# Reshaping a minibinder for a metallo-beta-lactamase domain protein

The target was a metallo-beta-lactamase domain-containing protein from Gammaproteobacteria, possibly a single domain of it. The binding site spanned several helices and neighbouring loops, mixing nonpolar and charged side chains.

Target sequence: MKLTFYGVRGSIPAPGKDFIEYGGNTACVHIELNDGTDIVLDAGTGIKRLGTHLVSKDSDIHLLLSHNHWDHIQGFPFFAPIFQSDRKIFITPGCTAFQQQDDAVLRQMNGSTFPVDHHSLPSVIQILPRINRGENRQIGSATVSTQAMNHPGSGSSYLIEADGKRLAYITDNELYPPHNKHTDFLQWVEFAKDADIIIHDAQYLQTDMPTKSGWGHSVAEETVKLAMACNAKRLALYSHDHDRTDQDIRAIEQHCHDVVKLGGAELTVFAAAEGMTIDLNRPQ

Starting minibinder, 93 residues: MREEFLEYLREKIRDILENFQDSYKEVLKRILRLEAVDAYLNFKDEDEDELEEVFREEIEIFLEILEENGYEDIFDDDLEDFESFEEKLRRRR

Folding the sequences together gives this model.
């Protein structure tokens, strides 16, 4: 199981010289299984560059969406494989059709907000049912399950089990939401227990609370506490606030290192950066 | 600010304890040590009295919420170890 970060920014792209080290593209993570299966987590602006890589492969593409917010779908029209004849792309929505449209990622391609209507695409795109809580789906050699996000409009976090490894993708989640709680802290611990990596929303700082309470994001220090409670091996701080410079993210990372050191745990914490590749089956 | 920090702590502990079971005692102990680490890192550059007061108020909040949820004695044997850990943190200043 090998993962690559293609987009790590929350809410809106962050272009500029002060955002180059970690990157300004929005949410997209690529997972390559040992059997050659390609899983894509979210379709933010980072998916464009991933598309350049995947267009040279013949594998089916499995896109897992957390939810339909703009920063998680806006890159899809620029994903080169959707323009390949007969290329198979399977899309798993993160939300129910009642709460949000499960084809929202396609509907931005309507001849108005994007000049190509998605009905004219030469690829074979199939919208699959959402993976409900308590259900599993097989994607290649992977067992994939979900947990409900604490985020406005809800959505899905993903646990991906393959190659003897466990990867938890928990984006756009508030650990202690003041209202509309879908998943409590101890349920997160059970979901991501013994994870080889947790990729978690870390958009806020302690100083953002209580002002930003209820907006569906997590305080970076609290994600460290979750990862330690899970006995996780690695924590990737993800969904960086669009105003946080490279210097700001380095300071957040250092603060989280200090929390781990003083807490006495064997957890590797890092801020996710574009182009960063991790092979979970090899020593880091 | 201390007041905002402690109000957020109160919200977190209430949320964790809402569905608490005795099997989670060791997880909760770990979380409390990490709350002390977090308080140290946020207040280590303040007066020694301010950091000491934050630590004292954290323990009070925790014990108060345990009592509210019917767990008033669950950590009696662990308080000395927790206070010793806080003392180690203060010595790092």
């Amino acid at each position: 199981m090998k993962l690559t970060f293609y987009g790590v920014r929350g809410s809106i792209p962050a272009p500029g010289k002060d955002f180059i080290e970690y990157g300004g593209n929005t949410a997209c993570v690529h997972i390559e299984l040992n059997d050659g299966t390609d899983i894509v987590l979210d379709a933010g602006t980072g998916i464009k560059r991933l598309g350049t890589h995947l267009v040279s492969k013949d594998s089916d593409i499995h896109l897992l969406l957390s939810h339909n917010h703009w920063d998680h779908i806006q890159g899809f029209p620029f994903f080169a494989p959707i323009f390949q004849s007969d290329r198979k792309i399977f899309i798993t929505p993160g939300c129910t059709a009642f709460q949000q449209q499960d084809d929202a990622v396609l509907r931005q391609m309507n001849g108005s907000t994007f000049p190509v209507d998605h009905h004219s695409l030469p690829s074979v795109i199939q919208i699959l049912p959402r993976i409900n809580r308590g259900e599993n789906r097989q994607i290649g050699s992977a067992t994939v399950s979900t947990q409900a996000m604490n985020h406005p409009g809800s959505g899905s976090s993903y646990l991906i089990e393959a190659d003897g490894k466990r990867l938890a993708y928990i984006t756009d989640n508030e650990l202690y939401p003041p209202h509309n709680k879908h998943t409590d802290f101890l349920q997160w611990v059970e979901f991501a227990k013994d994870a080889d990596i947790i990729i978690h929303d870390a958009q806020y700082l302690q100083t953002d609370m209580p002002t930003k309470s209820g907006w569906g994001h997590s305080v970076a220090e609290e994600t460290v506490k979750l990862a330690m409670a899970c006995n996780a091996k690695r924590l990737a701080l993800y969904s960086h606030d669009h105003d946080r410079t490279d210097q700001d993210i380095r300071a957040i990372e250092q603060h989280c290192h200090d929390v781990v050191k003083l807490g006495g745990a064997e957890l590797t914490v890092f801020a996710a950066a574009e182009g960063m590749t991790i092979d979970l089956n090899r020593p880091q | 600010m201390r007041e905002e920090f402690l109000e957020y702590l109160r919200e977190k502990i209430r949320d964790i304890l809402e569905n608490f079971q005795d099997s989670y005692k060791e997880v909760l102990k770990r979380i409390l040590r990490l709350e002390a680490v977090d308080a140290y890192l946020n207040f280590k550059d303040e007066d020694e009295d301010e950091l000491e007061e934050v630590f004292r108020e954290e323990i009070e909040i925790f014990l108060e919420i345990l009592e509210e949820n019917g767990y008033e004695d669950i950590f009696d044997d662990d308080l000395e170890d927790f206070e010793s850990f806080e003392e180690k943190l203060r010595r790092r200043r």

Nothing was measured in a lab: the structures were predicted, and each effect was judged from how the model rated the interface. Every variant was made from and compared with the reference, meaning the best design up to that point.

## Helix 1 and the start of helix 2

Swapping the binder's Phe5 to Glu lowered predicted affinity, and the starting design remained the reference. The phenylalanine, in helix 1, had rested against the target's Gln206, whereas glutamate found no lasting partner. An aromatic ring can lie flat against an amide, which a flexible, charged side chain probably did less well.

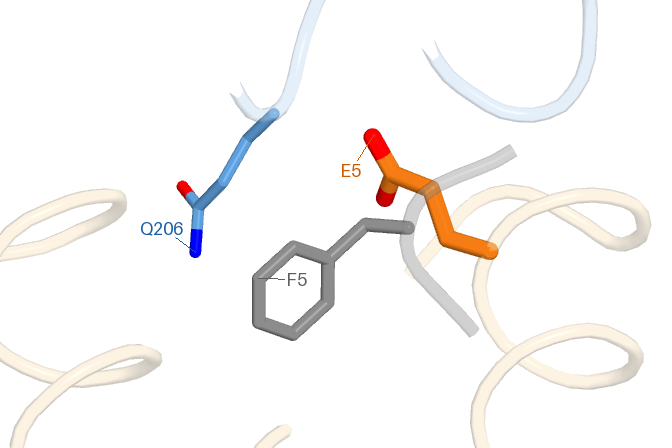
Phe5 to Glu beside the target's Gln206, with the old side chain in gray, the new one in orange and target residues in blue. The close-ups each come from a single predicted structure, whose polar contacts are dashed; the text goes by what most predictions agree on, which may be fewer bonds.

With Tyr24 to His, in helix 2, the design scored above the reference and took its place. Both rings leaned on the target's Leu186. Histidine is smaller and more polar, but the unchanged contact did not explain the gain.

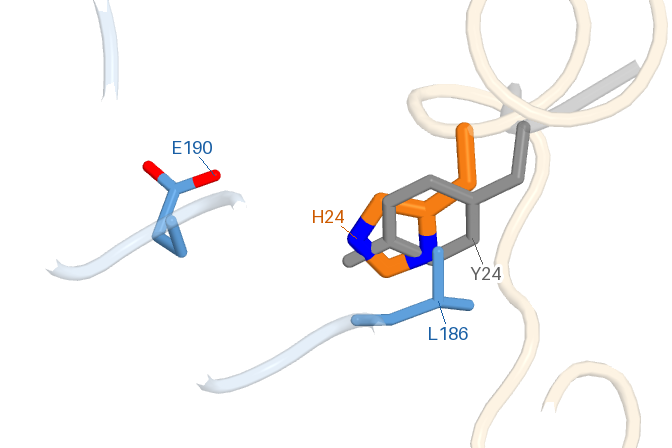
Tyr24 to His, with the target's Leu186 and Glu190.

Lys12 to Leu together with Ile31 to Ala scored far below the reference and was dropped. In helix 1, Lys12 had lain against the target's Tyr176 and formed a salt bridge with its Glu222. In helix 2, Ile31 had met the target's Phe185. The variant could not be placed reliably, so its contacts were unknown. Losing the charge, the nonpolar bulk or both could have been responsible.

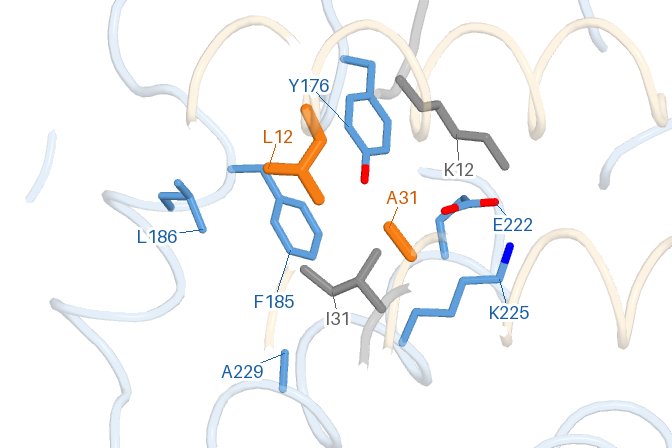
Lys12 to Leu and Ile31 to Ala, overlaid on the earlier pose near the target's Tyr176, Phe185 and Glu222.

Changing Asn19 to Arg, in the loop between those helices, made predicted affinity far lower, so asparagine stayed. It had touched and hydrogen-bonded to the target's Asp184. Arginine might seem a natural partner for aspartate, yet the model found no convincing binding arrangement. The position probably suited a short polar group better than a long charged one.

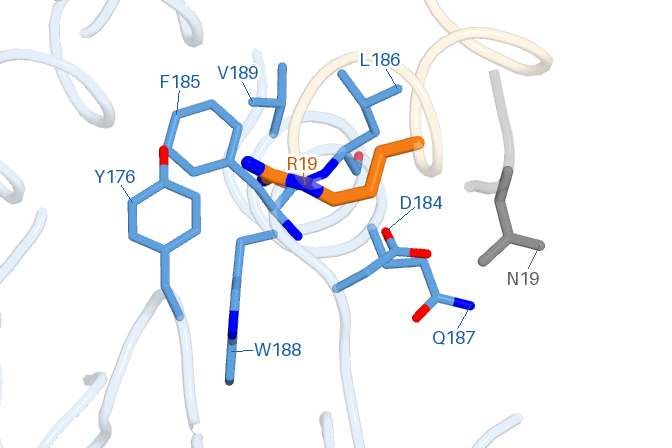
Asn19 to Arg, overlaid on the earlier pose near the target's Asp184, Phe185 and Leu186.

## Along helix 2

The pairing of His24 to Trp and Val27 to Ile scored about level with the reference and was not kept. Tryptophan preserved the contact with the target's Leu186 and also reached its Val189. Isoleucine, like valine, only grazed the target's Leu186, Val189 and Ala229. Larger side chains evidently fitted here, but brought no net benefit.

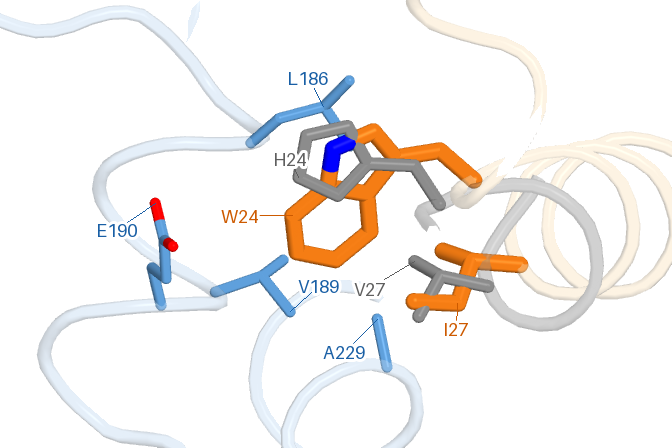
His24 to Trp and Val27 to Ile, with the target's Leu186, Val189 and Ala229.

Glu35 to Trp with Val37 to Phe gave much lower predicted affinity, and the reference stood. Tryptophan touched the target's Tyr176 and Lys225 and replaced a like-charge approach to its Glu222 with a hydrogen bond, but gave up the salt bridge to Lys225. Valine had met the target's Val259 and Leu262, while phenylalanine met only Leu262.

Other contacts shifted too. The binder's Tyr8 and Asn42 gained contact with the target's Val219 and Gln206, respectively, while the binder's Ile16, Phe20 and Asp38 lost their packing against the target's Tyr176, Leu186 and Lys225. The bulky rings may have displaced the binder, although neither could be blamed alone.

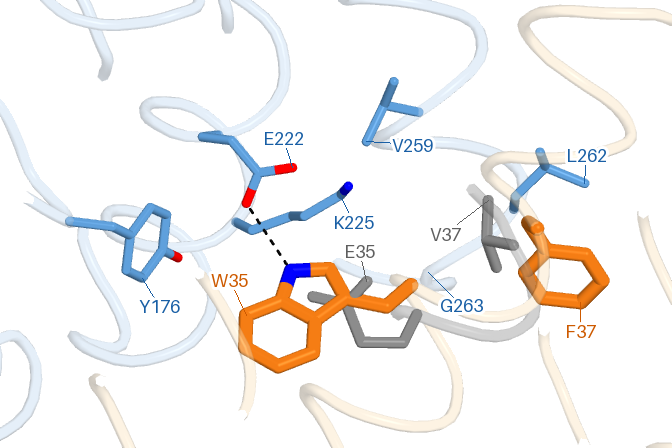
Glu35 to Trp and Val37 to Phe, with the target's Tyr176, Glu222, Lys225, Val259 and Leu262.

## The loop, the charged patch and helix 4

A variant combining Phe20 to Asn and Leu89 to Ile scored far below the reference and was set aside. The loop's Phe20 had covered the target's Leu186, and Leu89 in helix 4 had touched the target's Leu262. No dependable pose emerged. A small amide would plausibly shield a leucine poorly, but the altered branching at position 89 may also have mattered.

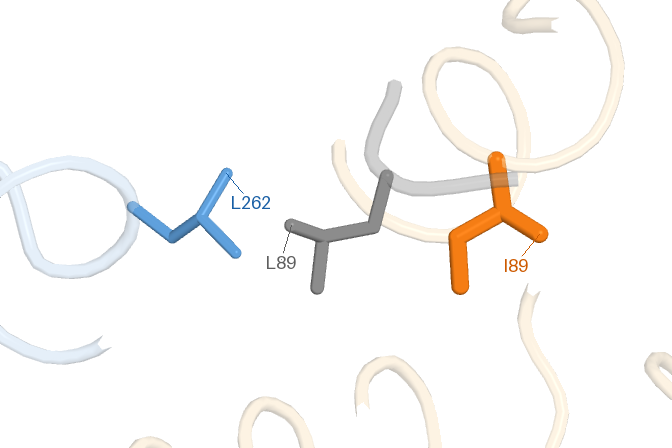
Leu89 to Ile, overlaid on the earlier pose beside the target's Leu262.

When Lys12 to Leu was paired with Glu35 to Lys, predicted affinity was far lower, and neither swap was retained. The original residues had formed salt bridges with the target's Glu222 and Lys225, respectively. The new placement was uncertain, but in the old one these swaps would have removed those bridges and put a positive charge near Lys225. Both variants lacking Lys12 fared badly, which suggested a role for it without isolating one.

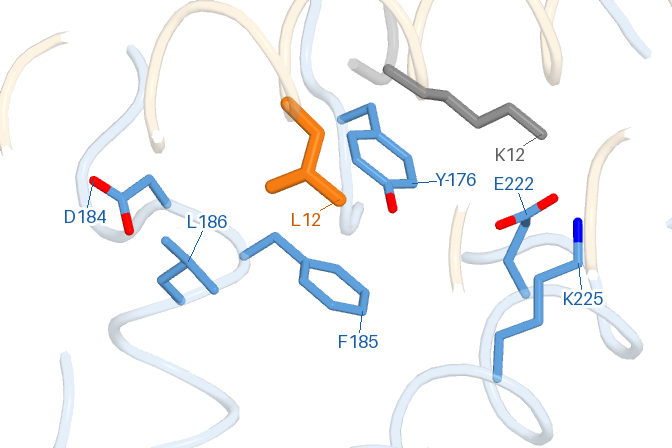
Lys12 to Leu, overlaid on the earlier pose near the target's Tyr176, Glu222 and Lys225.

Arg92 to Ser, in helix 4, left predicted affinity essentially unchanged, and the reference kept arginine. The long side chain had reached the target's Leu262, while serine made no persistent contact. That interaction at the binder's tail apparently contributed little.

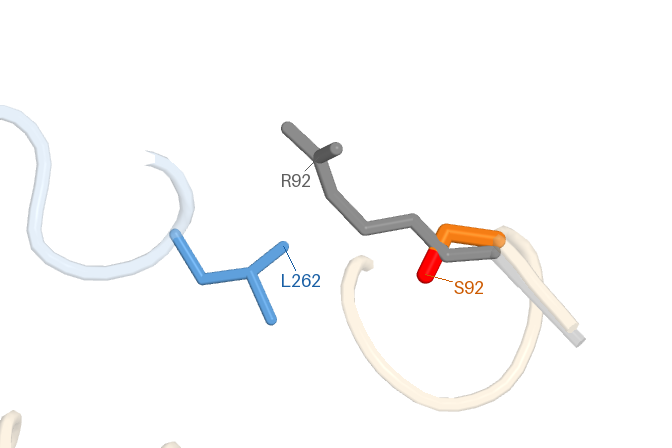
Arg92 to Ser, with the target's Leu262.

Phe20 to Ile plus Tyr40 to Phe scored far below the reference and was discarded. Phe20 had contacted the target's Leu186, and Tyr40 in helix 2 the target's Leu262. Although both replacements were hydrophobic, the model could not settle on a pose. Ring shape at position 20 or the hydroxyl at position 40 may have mattered, but the contacts could not say which.

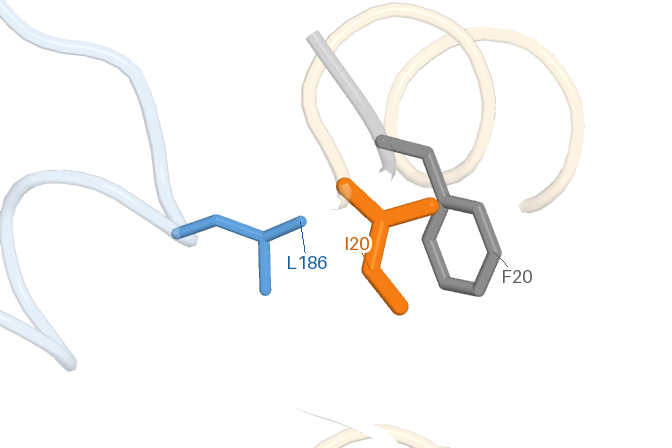
Phe20 to Ile, with the target's Leu186.

## The target-facing sides of helices 1 and 2

Predicted affinity was much lower after Asp15 to Pro and Arg30 to Ile, so the reference held. In helix 1, Asp15 had touched the target's Tyr176 and formed a salt bridge with its Lys181. In helix 2, Arg30 had hydrogen-bonded to the backbone of the target's Met228. The variant had no trustworthy placement. Proline, which disrupts helices, was the likelier culprit, though it was not tested alone.

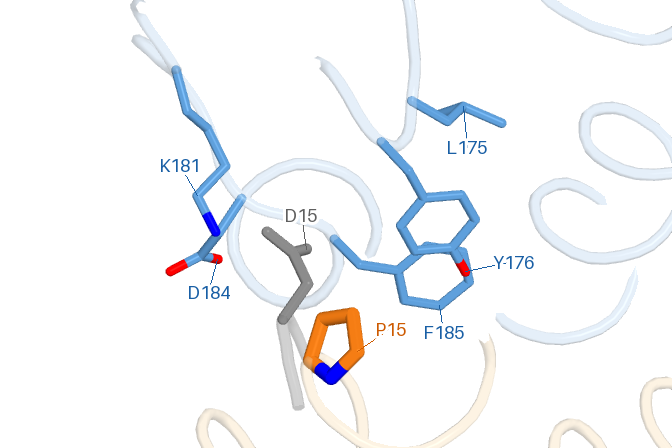
Asp15 to Pro, overlaid on the earlier pose near the target's Tyr176 and Lys181.

Glu4 to Asp and Glu11 to Phe, both in helix 1, gave higher predicted affinity and entered the reference. Neither glutamate had held a steady contact in the preceding reference. Asp4 now met the target's Pro210, Phe11 lay against its Tyr176 and Pro178, and the binder's Ile31 gained contact with the target's Lys225. Aromatic rings pair well with tyrosine and proline, a plausible source of the gain, although the credit belonged to the swaps jointly.

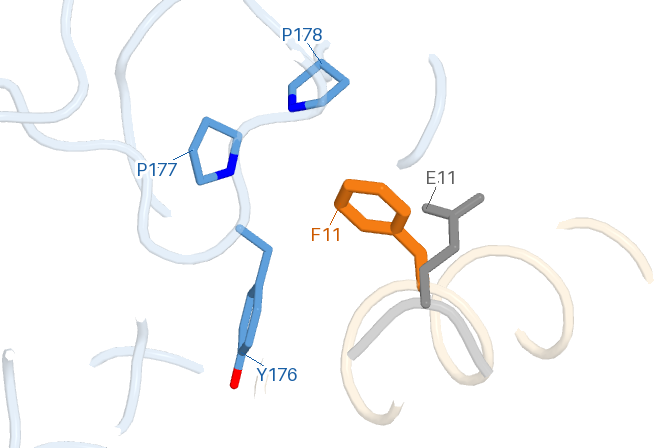
Glu11 to Phe, with the target's Tyr176, Pro177 and Pro178.

In helix 2, His24 to Tyr with Leu34 to Ile scored far below this reference and was not adopted. Position 24 still touched the target's Leu186, and position 34 its Lys225 and Met228, but the binder's Leu41 lost contact with the target's Asp258. Restoring tyrosine reversed an earlier gain and probably caused part of the drop. Isoleucine, branched close to the backbone, may also have disturbed the helix's fit.

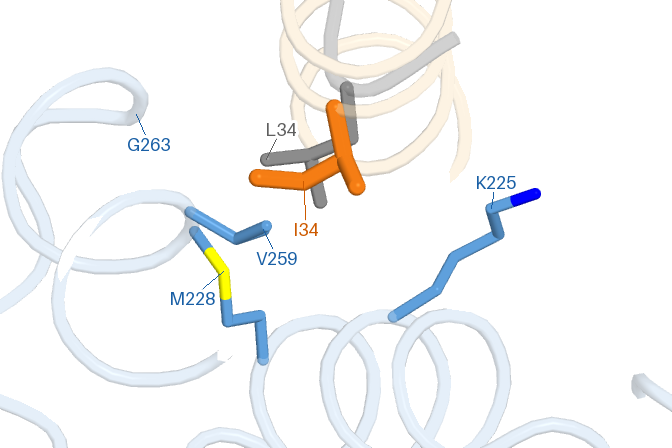
Leu34 to Ile, with the target's Lys225 and Met228.

The variant carrying Arg30 to Leu and Glu86 to Val scored above the reference and replaced it. Arginine had touched the target's Met228 and hydrogen-bonded to its backbone, whereas leucine nestled against Met228 and the adjacent Ala229. Position 86, in helix 4, had no steady target contact either way. The binder's Glu35 lost its packing against the target's Lys225 but kept the salt bridge. A better nonpolar match at position 30 was a reasonable explanation, though an indirect effect of Val86 remained possible.

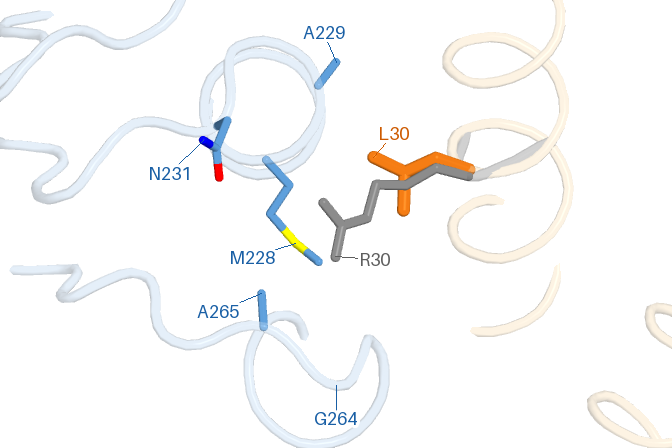
Arg30 to Leu, with the target's Met228 and Ala229.

Asp15 to Ser scored on a par with the reference, which kept aspartate. Serine still touched the target's Tyr176 and exchanged the salt bridge with its Lys181 for a hydrogen bond, while the binder's Phe11 lost contact with the target's Pro177. A small polar side chain seemed sufficient here, even without a charge.

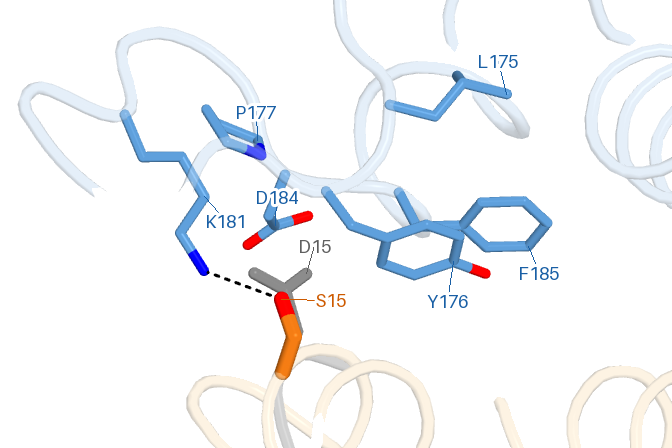
Asp15 to Ser, with the target's Tyr176, Pro177 and Lys181.

Combining Ile16 to Leu and Val37 to Ile sharply lowered predicted affinity, and both were dropped. Ile16, in helix 1, had fitted among the target's Tyr176, Phe185 and Leu186, and Val37 against the target's Val259 and Leu262. That such mild swaps left no reliable pose suggested a strict shape requirement at one or both positions.

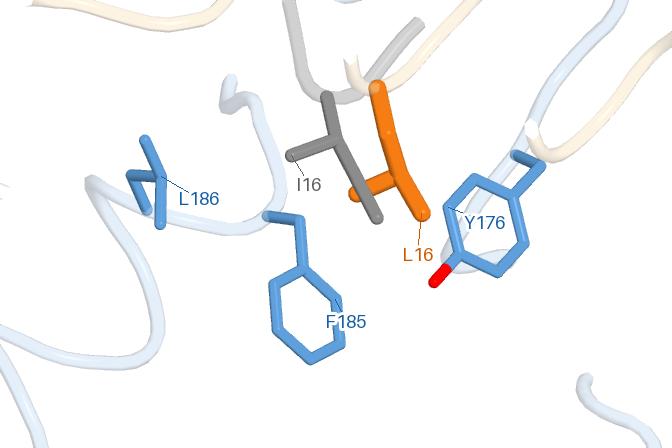
Ile16 to Leu, with the target's Tyr176, Phe185 and Leu186.

His24 to Met alongside Leu34 to Asn scored far below the reference, leaving it unchanged. His24 had rested on the target's Leu186, and Leu34 against its Lys225 and Met228. The new contacts could not be modelled with confidence. Polar asparagine was probably a poor match for methionine and lysine's hydrocarbon stem, but both variants at position 34 also changed position 24, so the effects could not be separated.

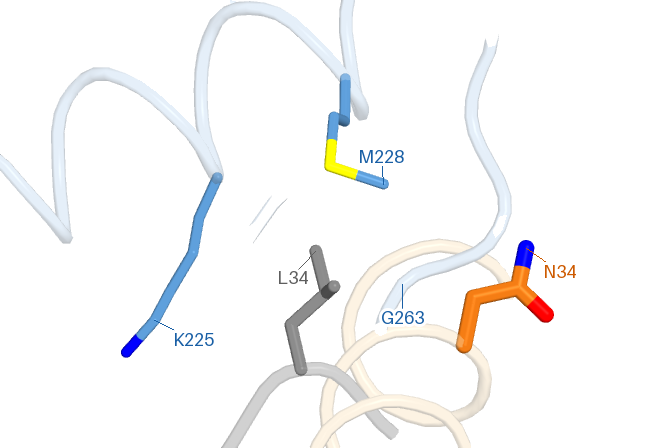
Leu34 to Asn, overlaid on the earlier pose near the target's Lys225 and Met228.

## The whole interface

The best design carried Glu4 to Asp, Glu11 to Phe, Tyr24 to His, Arg30 to Leu and Glu86 to Val. It scored far above the start, with a confidently predicted interface.

Final sequence: MREDFLEYLRFKIRDILENFQDSHKEVLKLILRLEAVDAYLNFKDEDEDELEEVFREEIEIFLEILEENGYEDIFDDDLEDFESFVEKLRRRR

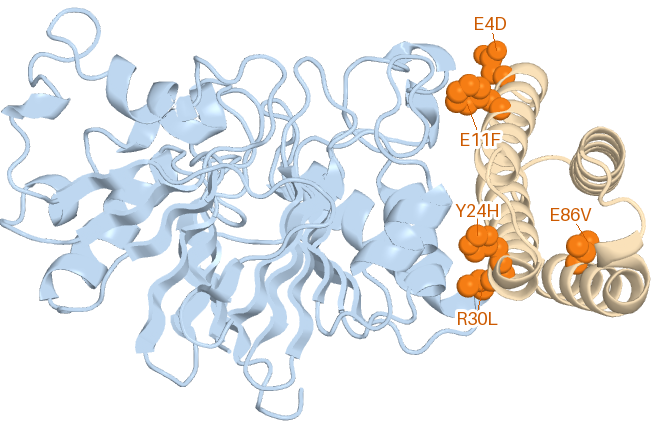
The final complex, with the target in pale blue, the binder in pale orange and side chains that differ from the start as orange spheres.

The predictions favored an interface carried by binder helices 1 and 2 and their connecting loop. Around the target's Tyr176, Phe185 and Leu186, the preferred binder offered an aromatic Phe11 and Phe20, a branched Ile16 and Ile31, and histidine rather than tyrosine at position 24. Its aliphatic Leu30 and Leu34 covered the target's Met228, while Val37, Tyr40 and Leu41 gathered around the target's Leu262. Many of these preferences rested on paired swaps.

Among polar contacts, the predictions favored keeping the binder's short Asn19 at the target's Asp184, and its positive Lys12 and negative Glu35 opposite the target's Glu222 and Lys225. Binder positions 15 and 92 tolerated serine. The changes to avoid were glutamate at 5 and arginine at 19 and, less certainly, proline at 15, large rings at 35 and 37, and even modest reshaping at 16, 20, 34 or 37.